# Antibody substitutions against the chaperone modulator CbpM

The target was the chaperone modulator CbpM from Flavobacteriaceae.

Target sequence: MERTDLIPVKLVCKHYKVPVAFINRLKEFQLIELKAYKGTFFIHNKELIKVEKIVRLHYDLDINIEGIDAIYNLLEQVYALRQEIRMLHNRLRLYEDL

Starting antibody Fv: VH: EVQLVESGGGVVQPGRSLRLSCAASGFTVSSYDMHWVRQAPGKGPEWVAVILTFAGRKHSADSVKGRFTISRDNSFNTLYLQMNSLGPEDTAVYYCARESPYDFRGYRGGYIEFWGQGTLVTVSS VL: QSVLTQPPSVSGAPGQRVTISCTGSSSVNLGDNDVHWYQQLPGRAPKLLIFDDNKRPSGVPDRFSGSKSGTSASLAITGLQTEDEAYYYCQSDDDDTNDPVFGGGTKVTVL

A model of the two together, with the target as the first chain:
Amino acid sequence: MERTDLIPVKLVCKHYKVPVAFINRLKEFQLIELKAYKGTFFIHNKELIKVEKIVRLHYDLDINIEGIDAIYNLLEQVYALRQEIRMLHNRLRLYEDL
Amino acid sequence: EVQLVESGGGVVQPGRSLRLSCAASGFTVSSYDMHWVRQAPGKGPEWVAVILTFAGRKHSADSVKGRFTISRDNSFNTLYLQMNSLGPEDTAVYYCARESPYDFRGYRGGYIEFWGQGTLVTVSS
Amino acid sequence: QSVLTQPPSVSGAPGQRVTISCTGSSSVNLGDNDVHWYQQLPGRAPKLLIFDDNKRPSGVPDRFSGSKSGTSASLAITGLQTEDEAYYYCQSDDDDTNDPVFGGGTKVTVL
Repeated sequence: MERTDLIPVKLVCKHYKVPVAFINRLKEFQLIELKAYKGTFFIHNKELIKVEKIVRLHYDLDINIEGIDAIYNLLEQVYALRQEIRMLHNRLRLYEDL
Repeated sequence: EVQLVESGGGVVQPGRSLRLSCAASGFTVSSYDMHWVRQAPGKGPEWVAVILTFAGRKHSADSVKGRFTISRDNSFNTLYLQMNSLGPEDTAVYYCARESPYDFRGYRGGYIEFWGQGTLVTVSS
Repeated sequence: QSVLTQPPSVSGAPGQRVTISCTGSSSVNLGDNDVHWYQQLPGRAPKLLIFDDNKRPSGVPDRFSGSKSGTSASLAITGLQTEDEAYYYCQSDDDDTNDPVFGGGTKVTVL
């Protein structure tokens, strides 16, 4: 029985009509994770949204993989800063609530 | 019911252009990956082009790249194939085809589920 | 030139079993790609017969079956009938581009 949360890379490539080499480059940049199982590679279904967005950035907006990597590094920084702001606001509310 | 009806075929001279149409009914063309597939007399099918649901992304076979362009008009639920610089090697019956939707949970998808009846294109002097 | 290899023809008497092979190439590994089969009656468009190696769509008789072993696929027709006289094509995908690729076809003749 195949795990339902892992999808063969080949099938993802068929769906989006992208070369397997493109997915391998995304792995090289650590933009996605691949899982090896019985000599073939799989991707977790939760990563499909990210793959779809990357395909749009690359093929629709002509952003190379290096630029996409920079975009995602910046997005991670924005997310971390927003979480930090949220934590600081929660600490301030403790002092403002009597 | 799903129906695909091709039109626009005919006899043309080498170097000329032709536009094929595929009227779809029973489904919305923008909801499926749509293909053109051709079949030369006495030969097996040859894939020509696809337009994806994903972002309207287009892809074509190397044999027609730069000469043929797939497109769709969602208002008329119609698929098109613009064929430029036609040569004798392009003589074939051209089929409009609908690819099955992908089911990642069952690892299914990527086969041609429905074919139209075809329209004949003959390129001769 | 066809990337998938099929025999040009096979024949059988009514009631017999025939098989049609489909062999990949260096660019199309059938072990890694699904195989689909289409029937084309004379003067008609192709029609889906078998998908995902061995599954039948609704309306296809169970005398048609598909199988795949290693890098070779096979379509079997049991209980051969005169209306089975047609061309049969296998289809798979290019390993790198995922472009659909078809076999050259096999004519089934009912004797």

Nothing was measured at the bench: all structures and effects on binding described here are a model's predictions.

## H:Glu99→Asn

Against the target, H:Glu99→Asn made for a better predicted binder. (H: and L: mark the antibody's heavy and light chains, each numbered sequentially; target residues have no prefix.) The starting design had no reliable placement on CbpM, and the new asparagine in CDR-H3 made no lasting contact, so contacts do not explain the gain. Removing the charge may have acted indirectly, through the shape of the loop. This mutant became the parent, the design on which further substitutions were made.

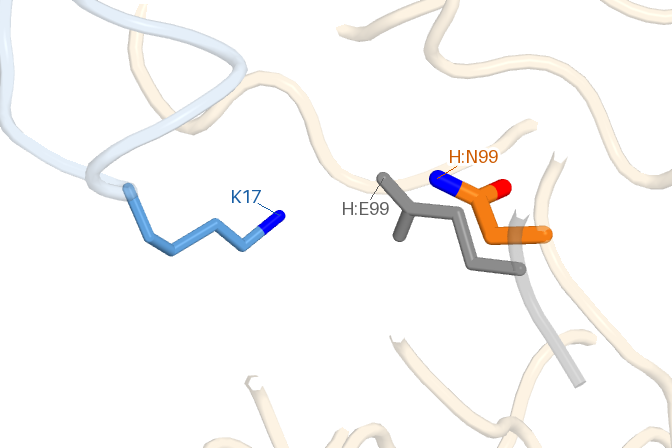
H:Glu99→Asn is shown with Lys17, with the old side chain in gray, the new one in orange and the target in blue. Throughout, dashed lines are the polar contacts of just the one model drawn; the text counts only contacts that most of the models share.

## H:Tyr102→Lys

For H:Tyr102→Lys, the computed verdict was strongly unfavorable. The CDR-H3 tyrosine had rested against Leu11, Lys14 and His15 on a target helix and hydrogen-bonded to the Lys14 backbone. With lysine, the model could no longer place the antibody with confidence. A positive charge was probably ill suited to a site between a leucine and another lysine. The parent was kept.

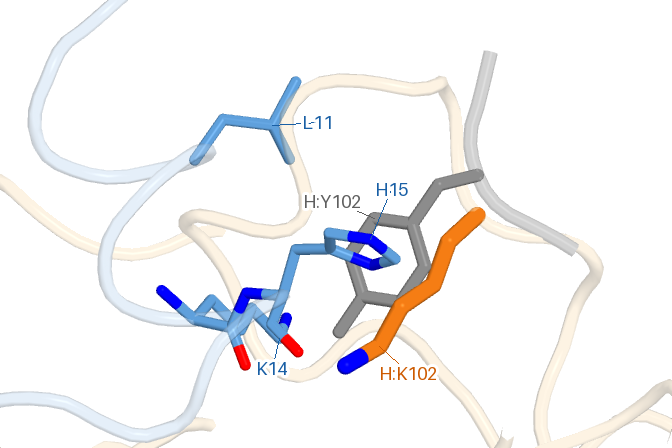
H:Tyr102→Lys is overlaid on the parent's pose beside Leu11, Lys14 and His15.

## H:Tyr102→Ile

In the H:Tyr102→Ile mutant, the modelled interaction was strengthened. Isoleucine gave up the hydrogen bond but still packed against Leu11, Lys14 and His15. Elsewhere, H:Phe104 reached Val12, while L:Asp96 gained contact with Pro19 and a hydrogen bond to the Val20 backbone. A compact hydrophobic side chain apparently served this site better than the large ring, perhaps by letting other residues settle closer. The mutant became the parent.

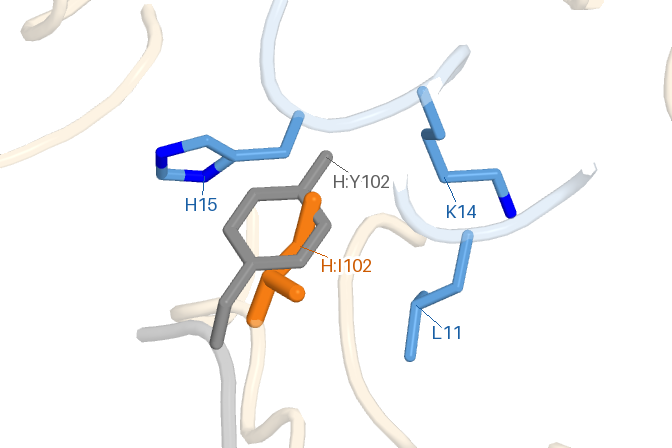
H:Tyr102→Ile is shown with Leu11, Lys14 and His15.

## H:His59→Gln + H:Arg105→Asp + L:Asp94→Glu

H:His59→Gln + H:Arg105→Asp + L:Asp94→Glu was a predicted gain for binding. In CDR-H2, glutamine lay against Lys17 as histidine had. Position H:105 in CDR-H3 had no stable contact before or after, and L:94 in CDR-L3 kept its backbone hydrogen bond to Lys10. The new contact came from H:Trp47, which met Lys17. A more negative binder might suit this lysine-rich surface, but no single substitution could be credited. All three were carried forward.

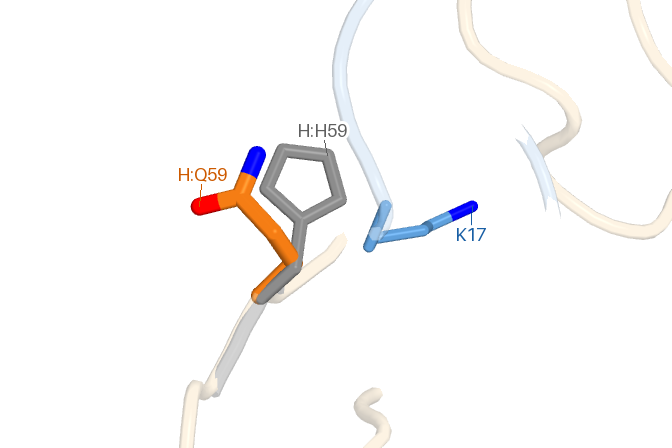
H:His59→Gln is shown with Lys17.

## H:Asp103→Gly + H:Phe104→Leu + L:Asn98→Tyr

The model ranked H:Asp103→Gly + H:Phe104→Leu + L:Asn98→Tyr far below the parent, and found no dependable pose. H:Asp103 had only grazed Leu11, but H:Phe104 had nestled among Ile7, Leu11, Val12, His15 and Leu48. In CDR-L3, L:Asn98 had hydrogen-bonded to the side chain and backbone of Lys10, packed against Lys14 and bonded to Lys17 through its own backbone. Either a smaller hydrophobic anchor or the loss of that amide could have been responsible. The set was discarded.

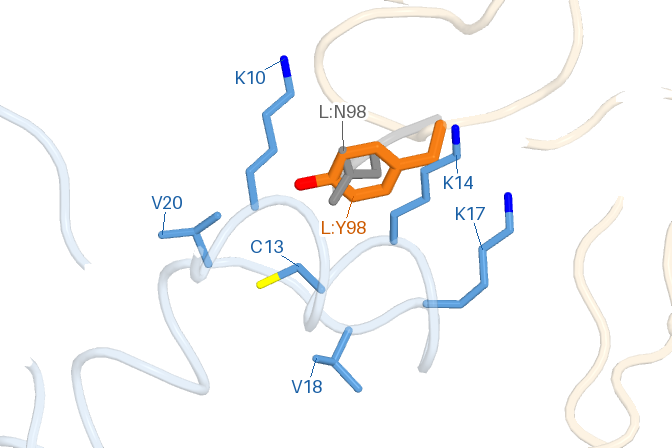
L:Asn98→Tyr is shown with Lys10, Cys13, Lys14, Lys17, Val18 and Val20.

## H:Arg57→Gly + H:Gly109→Glu + L:Asp95→Gln

H:Arg57→Gly + H:Gly109→Glu + L:Asp95→Gln sharply weakened predicted binding and left the pose unresolved. In CDR-H2, H:Arg57 had hydrogen-bonded to the backbones of Tyr16 and Lys17 and leaned on Tyr59, work that needs a long side chain. H:Gly109 in CDR-H3 had merely brushed Lys14, and L:Asp95 had bonded to Lys10 through its backbone. Losing the arginine was a plausible cause, though it was not tested alone. The parent stood.

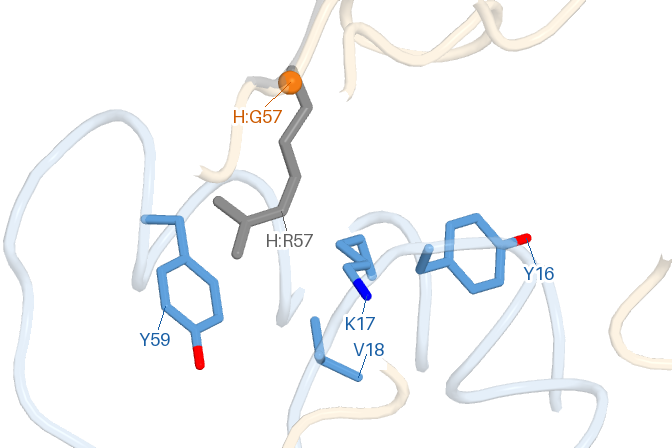
H:Arg57→Gly is overlaid on the parent's pose beside Tyr16, Lys17, Val18 and Tyr59.

## H:Gly106→Lys + H:Tyr107→Gly + L:Pro57→Ala

Against the target, H:Gly106→Lys + H:Tyr107→Gly + L:Pro57→Ala made for a better modelled binder. In CDR-H3, H:Tyr107 had hydrogen-bonded to the backbones of Arg3 and Leu6 and packed against Leu6, Ile7, Pro8 and Phe42; glycine only skimmed Leu11. Neither H:106 nor L:57, in CDR-L2, engaged the target consistently before or after. The contacts therefore do not account for the gain, although they show that the tyrosine's patch was dispensable in this combination. All three substitutions entered the parent.

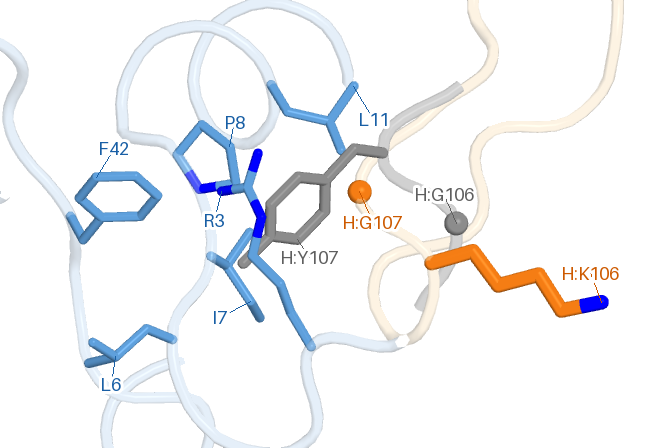
H:Tyr107→Gly and H:Gly106→Lys are shown with Arg3, Leu6, Ile7, Pro8, Leu11 and Phe42.

## L:Asn98→Asp

For L:Asn98→Asp, the predicted verdict was strongly unfavorable, with no convincing pose. An acid might seem a natural partner for Lys10, Lys14 and Lys17, all contacted by the asparagine. However, aspartate has nearly the same shape without the amide's ability to donate a hydrogen bond, which the bond to the Lys10 backbone probably required. It also added charge to an already acidic loop. Asparagine was retained.

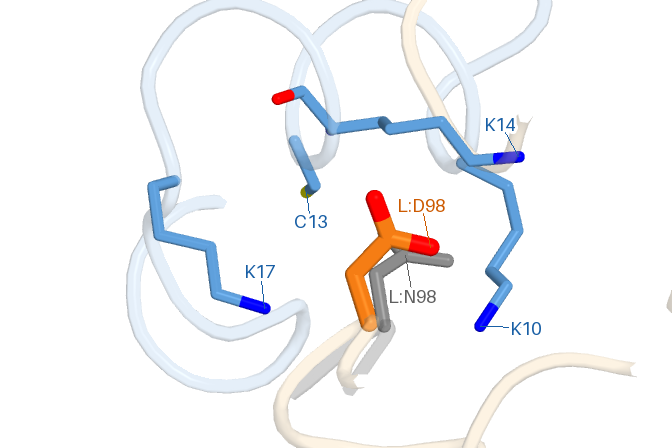
L:Asn98→Asp is overlaid on the parent's pose beside Lys10, Cys13, Lys14 and Lys17.

## H:Ile102→Thr

In the H:Ile102→Thr mutant, the predicted interaction was weakened. Threonine kept contact with Leu11 and His15 and added a hydrogen bond to His15, but no longer packed against Lys14. L:Glu94 also lost its bond to Lys10, and L:Asp96 lost its Pro19 contact and its backbone-to-backbone bond with Val20. The new polar bond apparently did not repay the loss of hydrophobic surface, and isoleucine stayed.

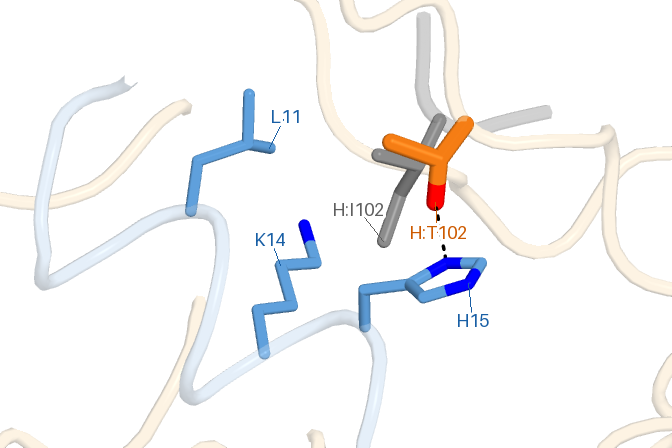
H:Ile102→Thr is shown with Leu11, Lys14 and His15.

## H:Phe54→Asp

H:Phe54→Asp was a large predicted loss for binding. The CDR-H2 phenylalanine had packed against Tyr16, Glu52, Val55 and Arg56, bridging two target helices, and without it no reliable pose emerged. Aspartate could in principle pair with Arg56, but it offers little nonpolar surface and would bring a like charge toward Glu52. The ring appeared to be an anchor, and it was kept.

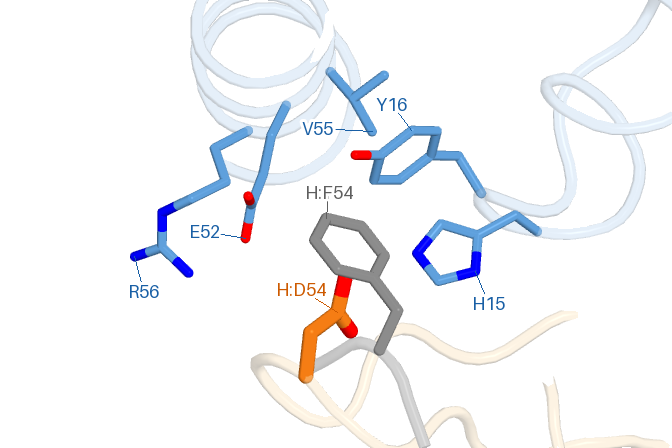
H:Phe54→Asp is shown with His15, Tyr16, Glu52, Val55 and Arg56.

## H:Leu52→Asp + H:Ile102→Pro + L:Asp99→Gly

The computed ranking put H:Leu52→Asp + H:Ile102→Pro + L:Asp99→Gly far below the parent, with the antibody's placement uncertain. In CDR-H2, H:Leu52 had covered Tyr16 and Lys17. H:Ile102 had packed against Leu11, Lys14 and His15, and L:Asp99 in CDR-L3 had formed a salt bridge with Lys17. The mutant altered both hydrophobic contacts and removed the charge pair at once, so the blame could not be divided. None of the substitutions was adopted.

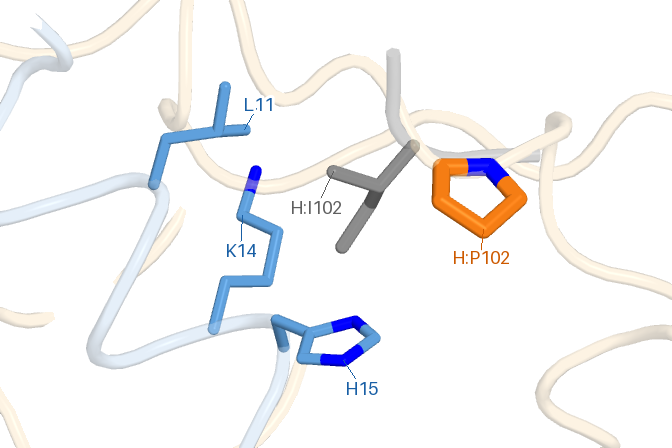
H:Ile102→Pro is overlaid on the parent's pose beside Leu11, Lys14 and His15.

## H:Gly109→Glu + L:Asp93→Pro + L:Asn98→Ser

H:Gly109→Glu + L:Asp93→Pro + L:Asn98→Ser weakened modelled binding. Where glycine had only brushed Leu11 and Lys14, H:Glu109 packed against the first and formed a salt bridge with the second. In CDR-L3, however, proline abolished the salt bridge from L:Asp93 to Lys14, and serine kept only the asparagine's packing against Lys14.

The pose shifted: H:Phe54 traded Val55 for Val51, H:Ala55 engaged Glu52 and Val55, and H:Val50 and H:Leu52 left Lys17. The new salt bridge seemingly could not make up for the light-chain bonds lost, and the parent remained.

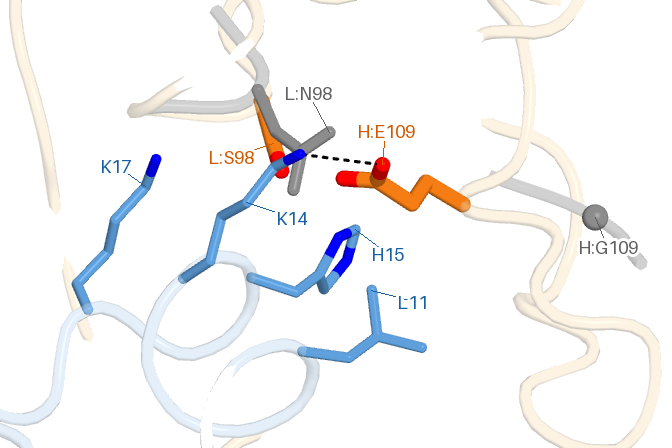
L:Asn98→Ser and H:Gly109→Glu are shown with Leu11, Lys14, His15 and Lys17, with the parent overlaid on the mutant's pose.

## L:Asn33→Glu

Against the target, L:Asn33→Glu made for a worse predicted binder. This CDR-L1 position exchanged a hydrogen bond to Lys10 for a salt bridge, and L:Asn98 gained contact with Cys13. Meanwhile L:Glu94 lost its bond to Lys10, L:Asp96 left Pro19, and H:Val50 left Lys17. The longer, charged side chain may have secured Lys10 at the expense of the surrounding fit. It was not carried forward.

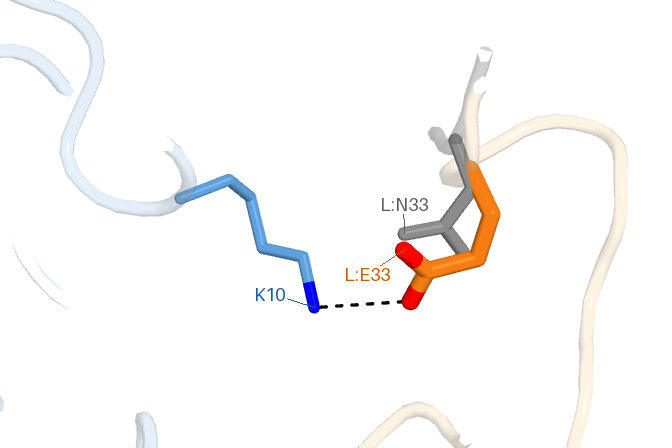
L:Asn33→Glu is shown with Lys10.

## H:Asp105→Glu + H:Gly109→Asp + L:Asn98→Phe

For H:Asp105→Glu + H:Gly109→Asp + L:Asn98→Phe, the modelled verdict was strongly unfavorable. Position H:105 still only grazed Thr4, while H:Asp109 packed against Leu11 and Lys14 and formed a salt bridge with the latter. L:Phe98 lay against Lys10, Cys13 and Lys14 and kept the backbone bond to Lys17, but not the hydrogen bonds to Lys10.

L:Asp32 gained a backbone bond to Lys10 as L:Glu94 lost one; H:Ile102 left Lys14, and H:Val50 left Lys17. The added bulk may have displaced better contacts, though no substitution was isolated. The parent was kept.

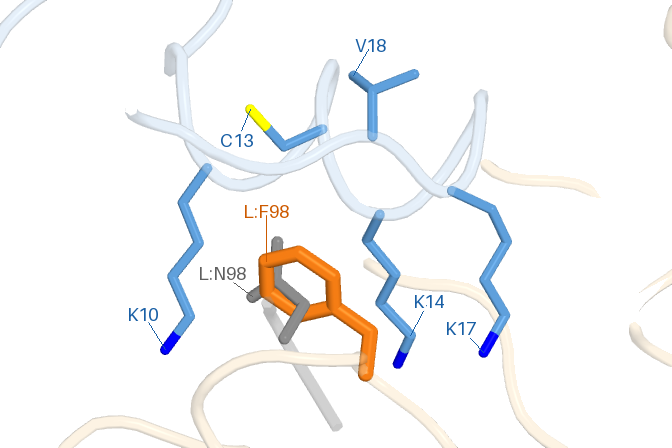
L:Asn98→Phe is shown with Lys10, Cys13, Lys14, Lys17 and Val18.

## H:Leu52→Tyr + H:Asp103→Leu + H:Asp105→Leu

In the H:Leu52→Tyr + H:Asp103→Leu + H:Asp105→Leu mutant, the predicted interaction was greatly weakened, and no trustworthy pose was found. H:Leu52 had fitted against Tyr16 and Lys17, whereas the aspartates had made only glancing contact, H:Asp103 with Leu11 and H:Asp105 with Thr4. Tyrosine may have been too large, or removing the acids may have changed CDR-H3 or its attraction to the target's lysines. The set was dropped.

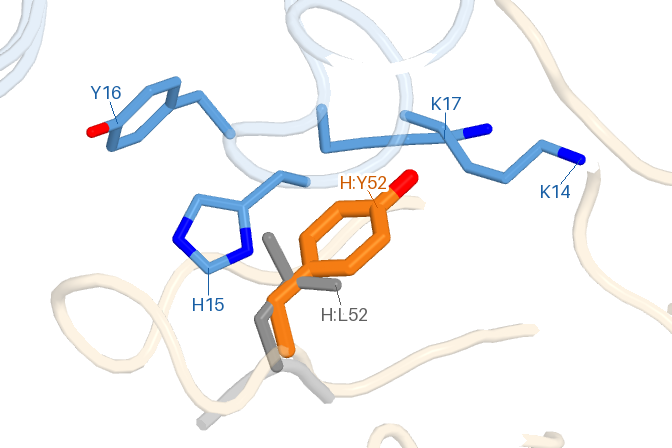
H:Leu52→Tyr is overlaid on the parent's pose beside Lys14, His15, Tyr16 and Lys17.

## H:Val50→Arg

H:Val50→Arg was a large computed loss for binding. Arginine still packed against Lys17, as the CDR-H2 valine had, but placed a positive charge close to it. H:Gln59 lost contact with Lys17, H:Leu52 with Tyr16, and L:Glu94 with Lys10. Repulsion and crowding around Lys17 were the likely causes, and valine was retained.

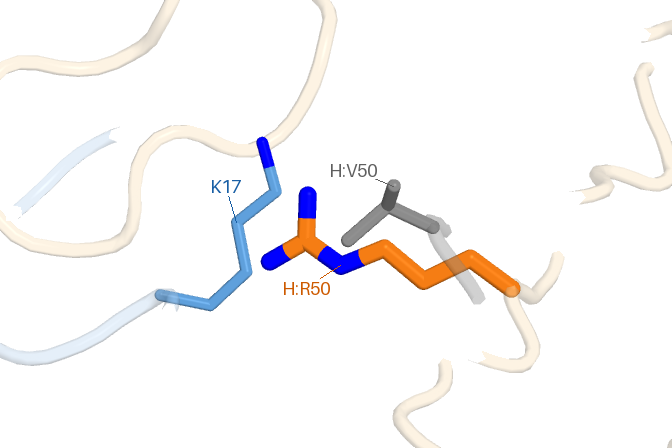
H:Val50→Arg is shown with Lys17.

## H:Ile102→Tyr + H:Gly110→Asp + L:Asn98→Phe

The prediction placed H:Ile102→Tyr + H:Gly110→Asp + L:Asn98→Phe far below the parent, without a credible pose. The mutant reversed the favorable change at H:102, added an acid where H:Gly110 in CDR-H3 had just brushed Lys14, and removed the amide that bonded to Lys10. Tyrosine at H:102 had supported a pose earlier, so the reversal alone probably did not explain the collapse. The parent was unchanged.

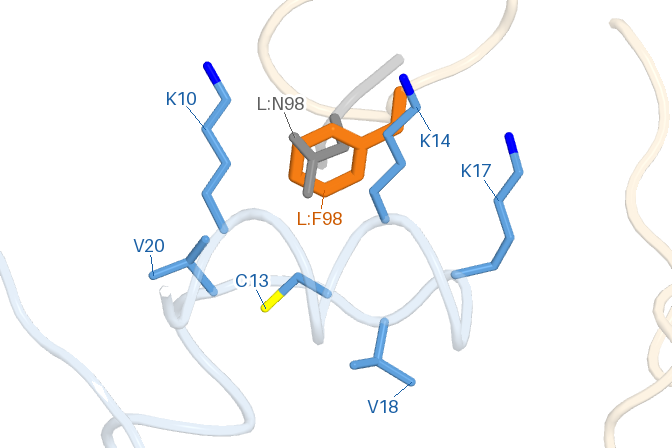
L:Asn98→Phe is shown with Lys10, Cys13, Lys14, Lys17, Val18 and Val20.

## The resulting design and what CbpM favors

The best design carried H:His59→Gln + H:Glu99→Asn + H:Tyr102→Ile + H:Arg105→Asp + H:Gly106→Lys + H:Tyr107→Gly + L:Pro57→Ala + L:Asp94→Glu. Its predicted binding was far better than that of the starting antibody, although the modelled interface was only moderately confident.

Final antibody Fv: VH: EVQLVESGGGVVQPGRSLRLSCAASGFTVSSYDMHWVRQAPGKGPEWVAVILTFAGRKQSADSVKGRFTISRDNSFNTLYLQMNSLGPEDTAVYYCARNSPIDFDKGRGGYIEFWGQGTLVTVSS VL: QSVLTQPPSVSGAPGQRVTISCTGSSSVNLGDNDVHWYQQLPGRAPKLLIFDDNKRASGVPDRFSGSKSGTSASLAITGLQTEDEAYYYCQSDEDDTNDPVFGGGTKVTVL

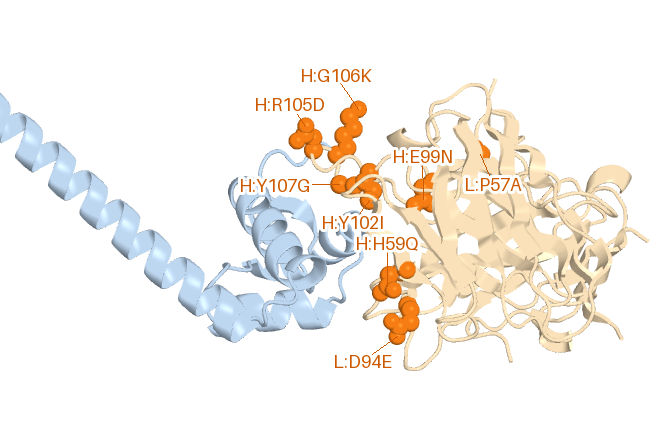
The final complex is shown with the target in pale blue, the binder in pale orange and the side chains that differ from the start as orange spheres.

The predictions favored a heavy chain that supplied hydrophobic packing: an aromatic ring at H:54 against Tyr16 and Val55, and a compact aliphatic side chain at H:102 against Leu11, Lys14 and His15. H:Phe104, H:Leu52 and the hydrogen-bonding H:Arg57 also appeared worth preserving, though each was changed only in combination. Beside Lys17, H:50 was better small and uncharged.

From the light chain, the predictions favored precisely placed polar groups. L:Asp93 paired with Lys14 and L:Asp99 with Lys17, the backbone of L:94 to L:97 bonded to Lys10, Lys17 and Val20, and neutral amides at L:33 and L:98 held Lys10. Every mutant that replaced L:Asn98 fared worse.

The models argued against positive charge at H:50 or H:102, and against trading a hydrophobic anchor for a polar group. Nor did they reward acids placed indiscriminately near the lysines: the mutants that gained a salt bridge from L:33 or H:109 all lost other contacts and ranked below their parent.